Side-chain choices in a minibinder against 2-phospho-L-lactate guanylyltransferase

The surface that this binder covers is a patch of strands, flanking helices and loops on 2-phospho-L-lactate guanylyltransferase from Nitrososphaerota. It mixes aromatic and aliphatic side chains with positively charged arginines. All structures and binding effects here are computed, and only experiments could confirm them.

Target sequence: MGIICTKECQINLRLSVIIPVKQYNTAKTRLDVSDEQRAELCHLMLHETLLTLNRSADIHEIVVVTGEARAKRLSEAMGATTLYDDDSGVNQAVHTADTYLSKRQATMSLVIPLDMPLMEPSDISFLLKFFTPPTCILVVPSIRYDGTNALLRCPPDVMGTSYDDNSYRNHMAMARRAVTNNGLVHVPRMMHDVDTLMDLKYVLQRARPDLKQRINDILR

Starting binder sequence: NEFVKEVKKLFKKIIKALKKELKKSKDKEKVKDKMEFVAEETYKILAAAIGDEFVSLYLRFDSSSSN

The binder has 67 residues, and every substitution is made in it. Each variant is built on and compared with the template, meaning the best design so far.

1. Can you assess whether R60->S damages binding to the target? It does; predicted binding suffers. In the binder's strand, R60 hydrogen-bonds to the backbone of target F130, whereas serine only grazes target N182 and G183. Other contacts shift both ways, but a likely cause is that serine is too short to reach F130. The template keeps R60.

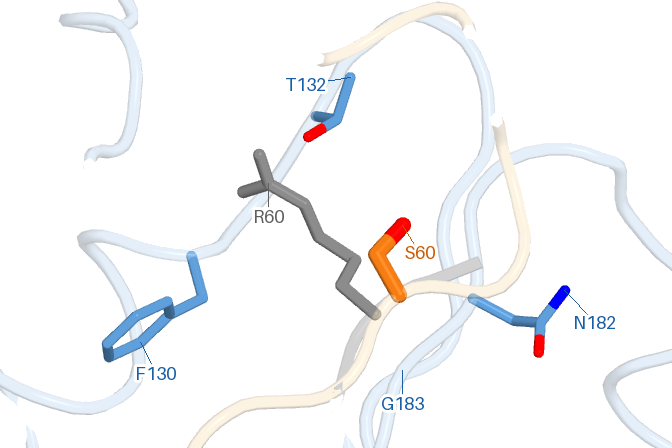
R60->S is shown with the old side chain in gray, the new one in orange, and target F130, T132, N182 and G183 in blue. The close-ups each come from a single predicted structure, whose polar contacts are dashed; the description keeps to bonds found in a majority of the models.

2. Does L59->Y make this a better binder? No, it is predicted to be a worse one. This strand residue keeps its backbone hydrogen bond with target L184, and the new ring also rests against that residue. Contacts are gained elsewhere too, so they do not explain the decline. L59 stays.

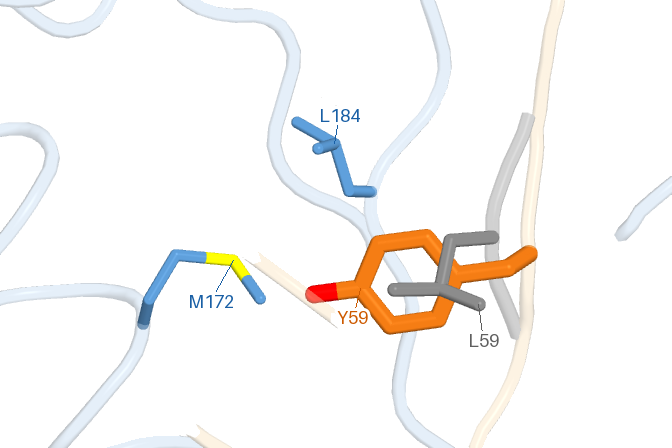
L59->Y is shown with target M172 and L184.

3. What would you expect Y58->V to do to the strength of binding, if anything? It is predicted to strengthen it greatly. Like tyrosine, valine at this strand position lies against target F130 and V185. Elsewhere, binder Y43 gains packing with target I143 and Y145, and binder D52 with target Y202. A compact, beta-branched residue suits a strand and may let the binder settle closer. This variant becomes the template.

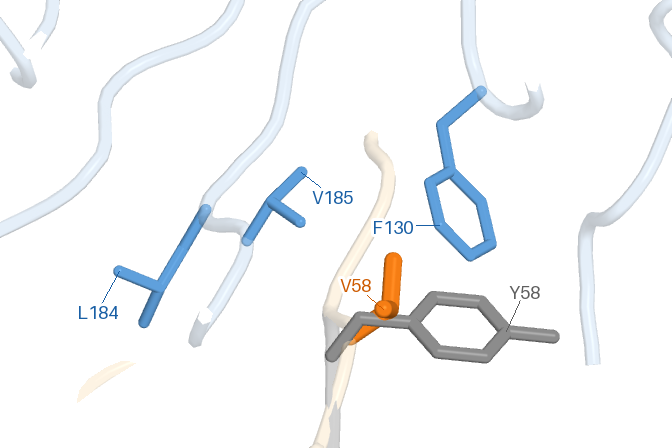
Y58->V is shown with target F130, L184 and V185.

4. Do Y43->A and E53->H together damage binding? They do; predicted binding suffers badly, and the binder cannot be placed reliably. In the template, Y43 on the second helix nestles among target I143, Y145, H186 and M191, while loop residue E53 forms a salt bridge with target R206. Losing either the ring or the negative charge could be responsible. Neither substitution is kept.

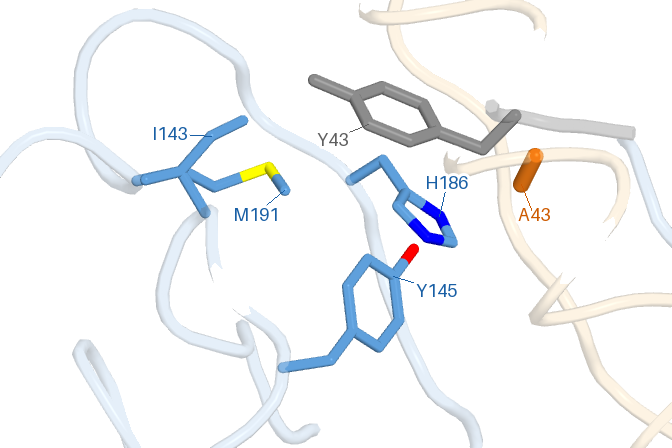
Y43->A is shown with target I143, Y145, H186 and M191.

5. Does V58->L make a better binder? No, the prediction is a far worse one, with no dependable bound arrangement. Leucine is hydrophobic too, but longer than valine and branched farther from the backbone. Taken with tyrosine's result, this suggests that the strand site facing target F130 and V185 prefers a short, beta-branched shape. V58 stays.

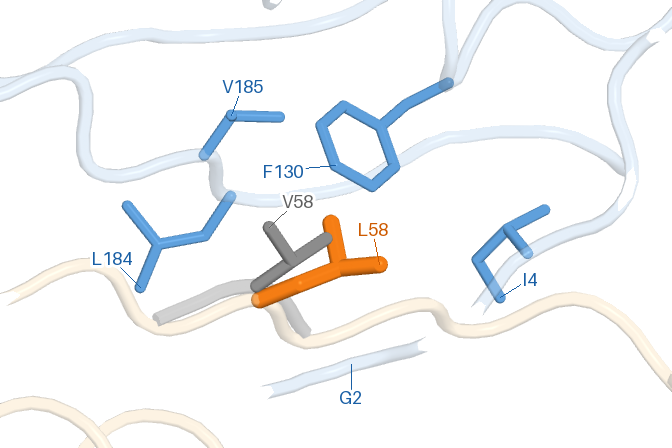
V58->L is shown with target G2, I4, F130, L184 and V185.

6. What would you expect E36->D to do to binding? It is predicted to weaken it sharply. On the second helix, aspartate keeps the salt bridge to target R176 but gives up glutamate's packing against target M172. Binder E29 and D33 also lose their bridges to R176, and binder E40 its packing with target Y168. Reach appears to matter here even when charge is preserved, and the template is unchanged.

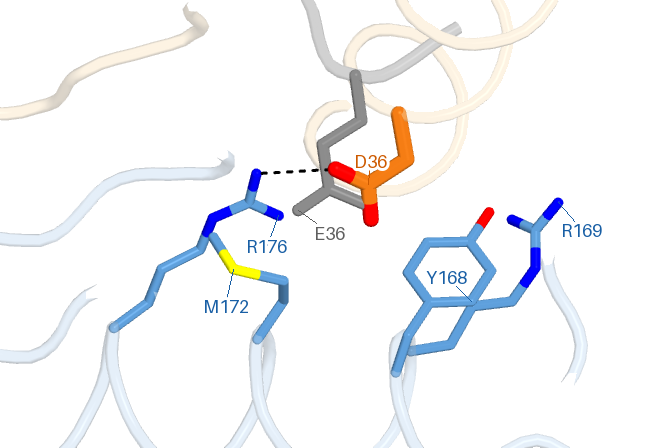
E36->D is shown with target Y168, R169, M172 and R176.

7. Can you judge whether A39->V damages binding? It doesn't; predicted binding improves. Both side chains, on the second helix, only brush target L184 and H186. Binder D52 gains packing with target I143, while binder L57 loses it with target H186. The extra bulk may adjust how the helix sits, though the contacts offer no clear explanation. V39 joins the template.

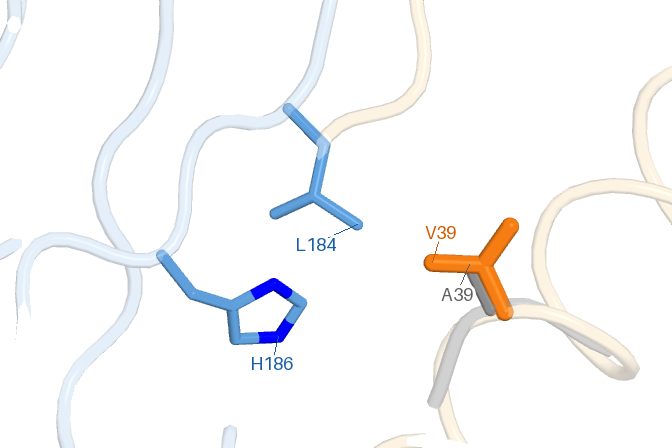
A39->V is shown with target L184 and H186.

8. Do E29->Q and V55->F make a better binder? No, a much worse one is predicted, and no convincing complex emerges. Glutamine removes the charge with which E29, on the second helix, pairs with target R176. Phenylalanine puts a large ring at a loop position that only skims target P188. Lost attraction or crowding could each contribute, and both substitutions are dropped.

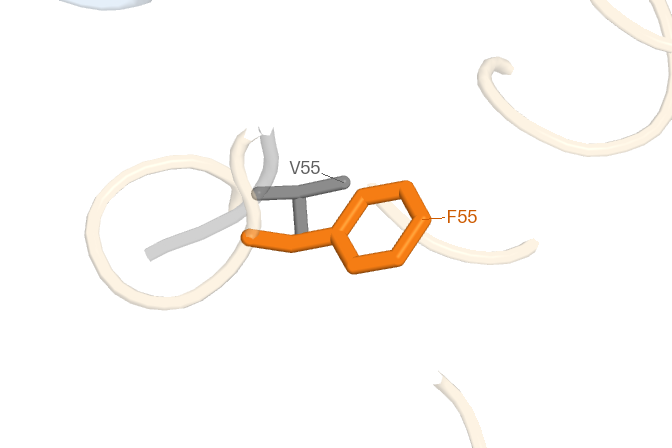
V55->F is shown with no target residue near enough to draw.

9. What would you expect V58->Q and F61->N to do to binding? They are predicted to weaken it greatly. In the strand, Q58 still meets target F130 and V185 and adds a hydrogen bond to the backbone of target H186. N61 keeps its contacts with target N182 and adds a hydrogen bond there, but loses the ring's packing against target R176. Packing with target I143 and the salt bridge to target R206 also go. The new polar bonds seem a poor trade for hydrophobic fit, though neither substitution can be blamed alone. The template stands.

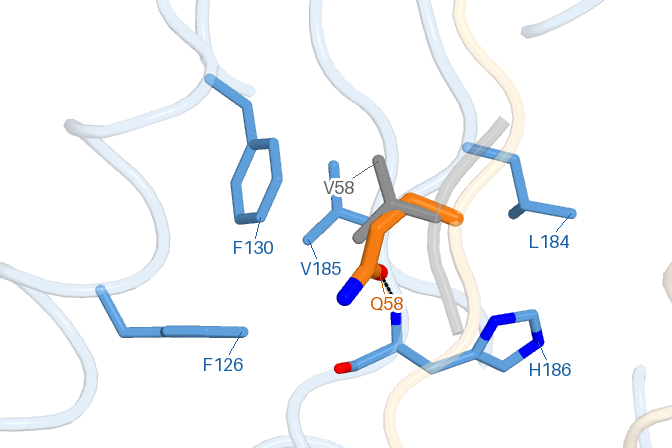
V58->Q is shown with target F126, F130, L184, V185 and H186.

10. Does combining D33->Q with E53->M damage binding? It does; computed binding falls steeply, leaving the binder's position uncertain. In the template, D33 on the second helix pairs with target R176, and E53 in the loop with target R206. Neutral replacements cannot form these salt bridges, which plausibly explains the joint loss. Both acids stay.

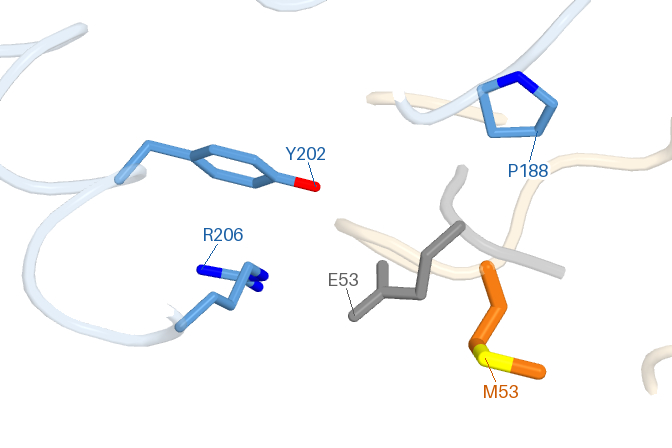
E53->M is shown with target P188, Y202 and R206.

11. Is the binder better with E40->D and D62->Y? No, it is predicted to be far worse, without a trustworthy placement. E40, on the second helix, lies against target Y145 and Y168, hydrogen-bonds to the latter and pairs with target R169. Aspartate may fall short of these partners, but tyrosine also adds bulk at a loop position that scarcely meets target T180 and N181. The effects cannot be separated, and neither substitution is kept.

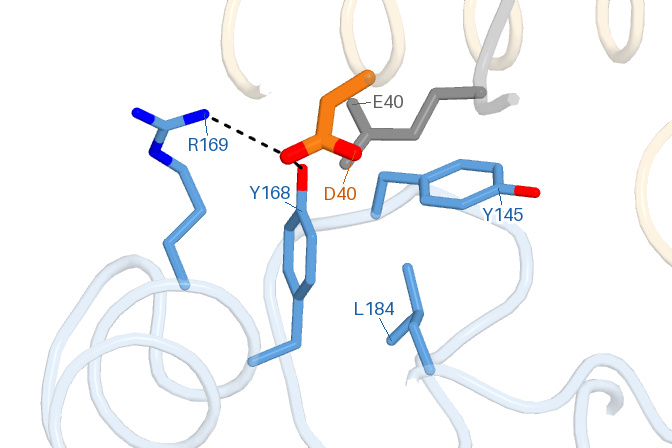
E40->D is shown with target Y145, Y168, R169 and L184.

12. How would you expect D52->Q and E53->W to affect binding, if at all? They are predicted to weaken it severely, with no well-defined complex. In the template's loop, D52 touches target I143 and hydrogen-bonds to target H192 and Y202, beside the bridge from binder E53 to target R206. Larger, uncharged residues probably disrupt this polar arrangement. The loop stays as it is.

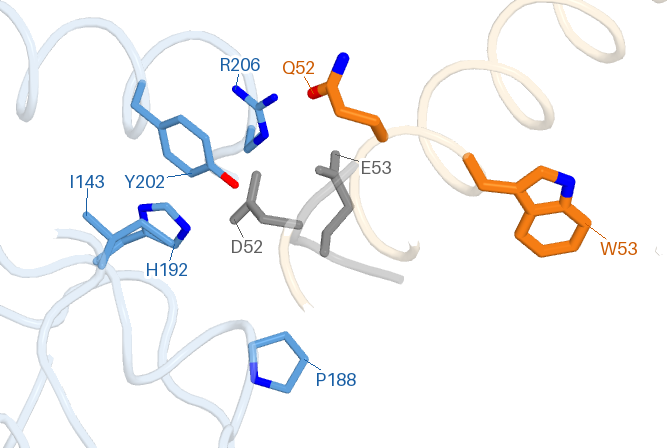
D52->Q and E53->W are laid onto the template's pose, with target I143, P188, H192, Y202 and R206.

13. Can you assess whether Y43->L with R60->Y damages binding? It does; predicted binding suffers heavily, and the bound orientation is unresolved. Leucine replaces the helix ring that spans target I143, Y145, H186 and M191. Tyrosine replaces a strand arginine that, in this template, rests on target F130 and hydrogen-bonds to its backbone and to target T132. Either change of shape might spoil the fit, and neither is carried forward.

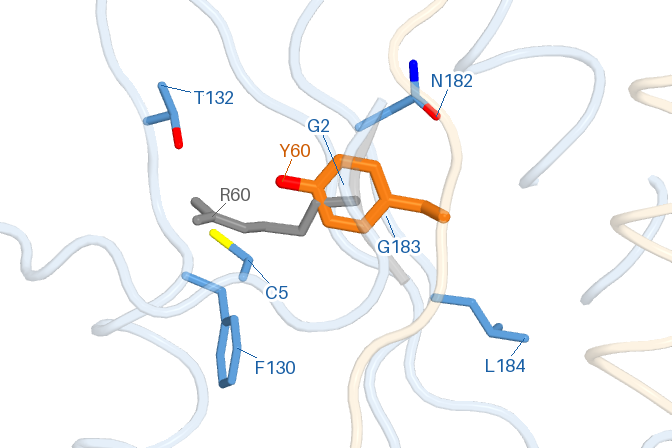
R60->Y is shown with target residues including F130, T132, N182 and L184.

14. Do E36->Y and D62->Q make a better binder? No, a worse one is predicted. On the second helix, Y36 lies against target Y168, R169 and M172, but the salt bridges from binder positions 29, 33 and 36 to target R176 disappear. Binder D33 turns to target R169, and binder K32 brings its positive charge close to R176. Loop residue Q62 remains peripheral. The disturbance around R176 is a plausible cause, although the pairing prevents firm attribution. The template is retained.

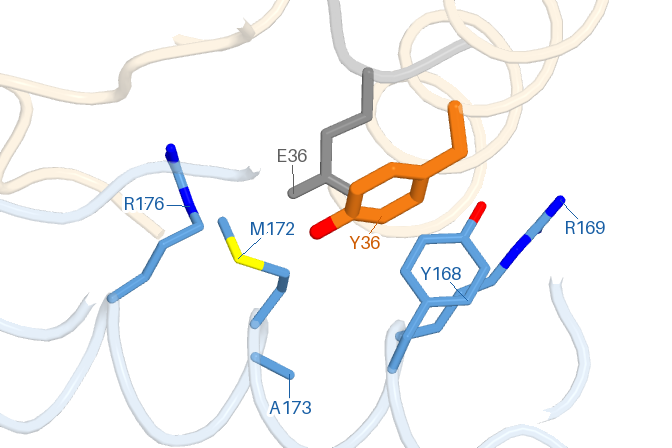
E36->Y is shown with target Y168, R169, M172, A173 and R176.

15. What would you expect E36->Q and R60->L to do to binding? They are predicted to strengthen it. On the helix, glutamine preserves glutamate's length and its packing with target M172, exchanging the salt bridge for hydrogen bonds to target Y168 and R176. In the strand, leucine gives up arginine's hydrogen bonds but stays against target F130, a suitable partner for a nonpolar side chain. Either or both may supply the gain, and both enter the template.

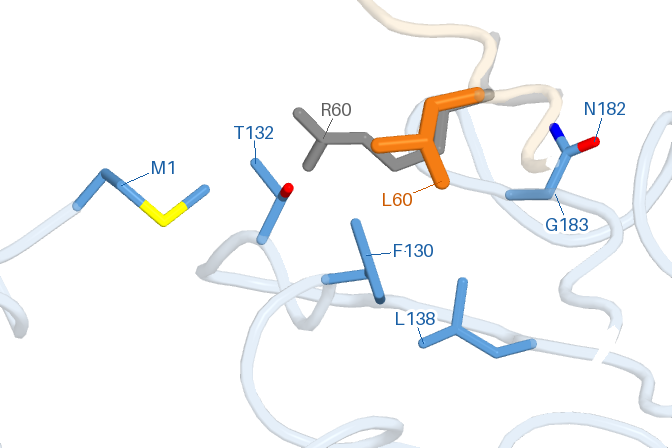
R60->L is shown with target residues including F130, T132, L138 and N182.

16. Do V55->A and L59->I damage binding? They do; modelled binding suffers. Alanine in the loop loses valine's faint contact with target P188. Isoleucine in the strand keeps the backbone bond to target L184 and adds packing there, yet binder Y43 and D52 both lose their packing with target I143. A small shift in seating, from either substitution, may be the cause. Neither is kept.

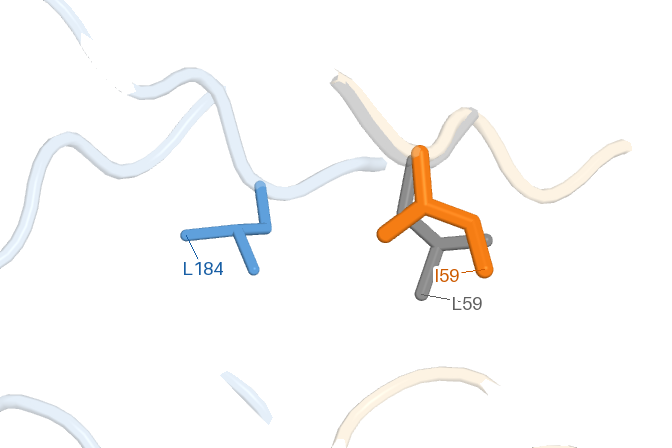
L59->I is shown with target L184.

17. Does Y43->R make a better binder? No, its predicted binding is about the same. From the second helix, arginine still lies against target H186 and M191, though no longer against target I143 or Y145. Binder D52 loses its I143 contact and its hydrogen bond to target Y202, and binder S56 its bond to the H186 backbone. The long side chain may partly stand in for the ring, but the contacts do not explain why these losses cost so little. The template keeps Y43.

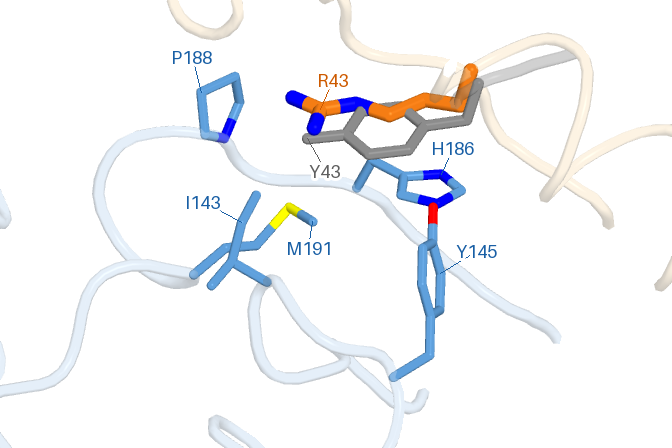
Y43->R is shown with target I143, Y145, H186, P188 and M191.

18. What would you expect E53->I and D62->Y to do to binding? They are predicted to weaken it greatly, and the binder finds no reliable seat. Both positions lie in loops. Isoleucine cannot keep the salt bridge to target R206, and tyrosine adds bulk near target T180 and N181. Each position has appeared in other unfavorable pairs but never alone, so the cause remains open. Neither substitution is adopted.

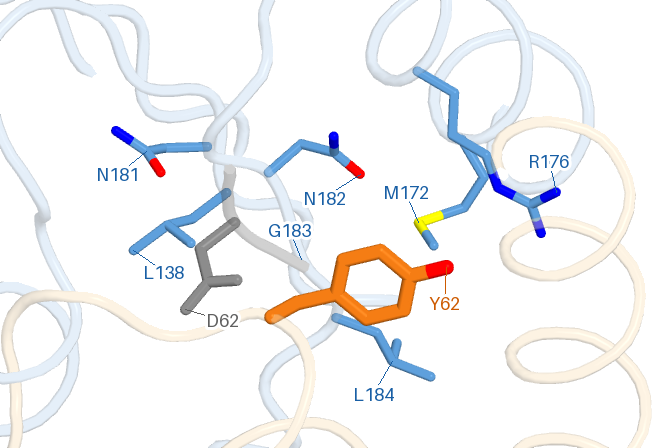
D62->Y is laid onto the template's pose, with target residues including R176, N181, N182 and G183.

The best design overall is variant 15, which carries E36->Q, A39->V, Y58->V and R60->L. Its predicted binding is far better than that of the starting design, and its interface is modelled with confidence.

Final binder sequence: NEFVKEVKKLFKKIIKALKKELKKSKDKEKVKDKMQFVVEETYKILAAAIGDEFVSLVLLFDSSSSN

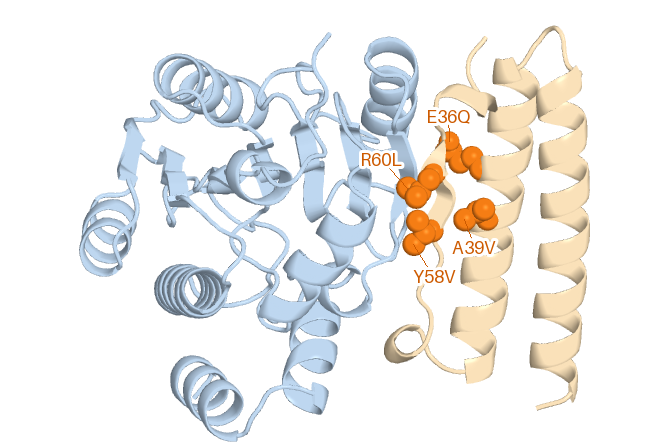
The whole final complex is shown with the target in pale blue, the binder in pale orange, and the side chains that differ from the start as orange spheres.

Against this target, the predictions favor a binder whose residues 57, 59 and 61 pair backbone to backbone with target H186, L184 and N182. The clearest side-chain preference is for compact valine at binder position 58, against target F130 and V185, over tyrosine or leucine. Around it, the favored design has leucine at 59, a side chain at 60 that reaches F130, such as leucine, and phenylalanine at 61 against target R176.

On the binder's second helix, the predictions favor valine over alanine at 39, and the length of glutamine or glutamate at 36 to span target M172 and R176. The best design keeps acids at 29 and 33 for R176, and glutamate at 40 for target Y168 and R169. Binder position 43 accepts tyrosine or arginine, both long enough to lie against target H186 and M191. In the loop, binder D52 meets target H192 and Y202, and binder E53 meets target R206.

The predictions argue against aspartate at binder position 36, tyrosine at 59 and serine at 60. They also disfavor neutralizing the acids at 29, 33, 52 or 53, shortening the side chains at 40 or 43, and placing aromatic rings at 55 or 62, although those cautions rest on paired substitutions whose separate effects are unknown.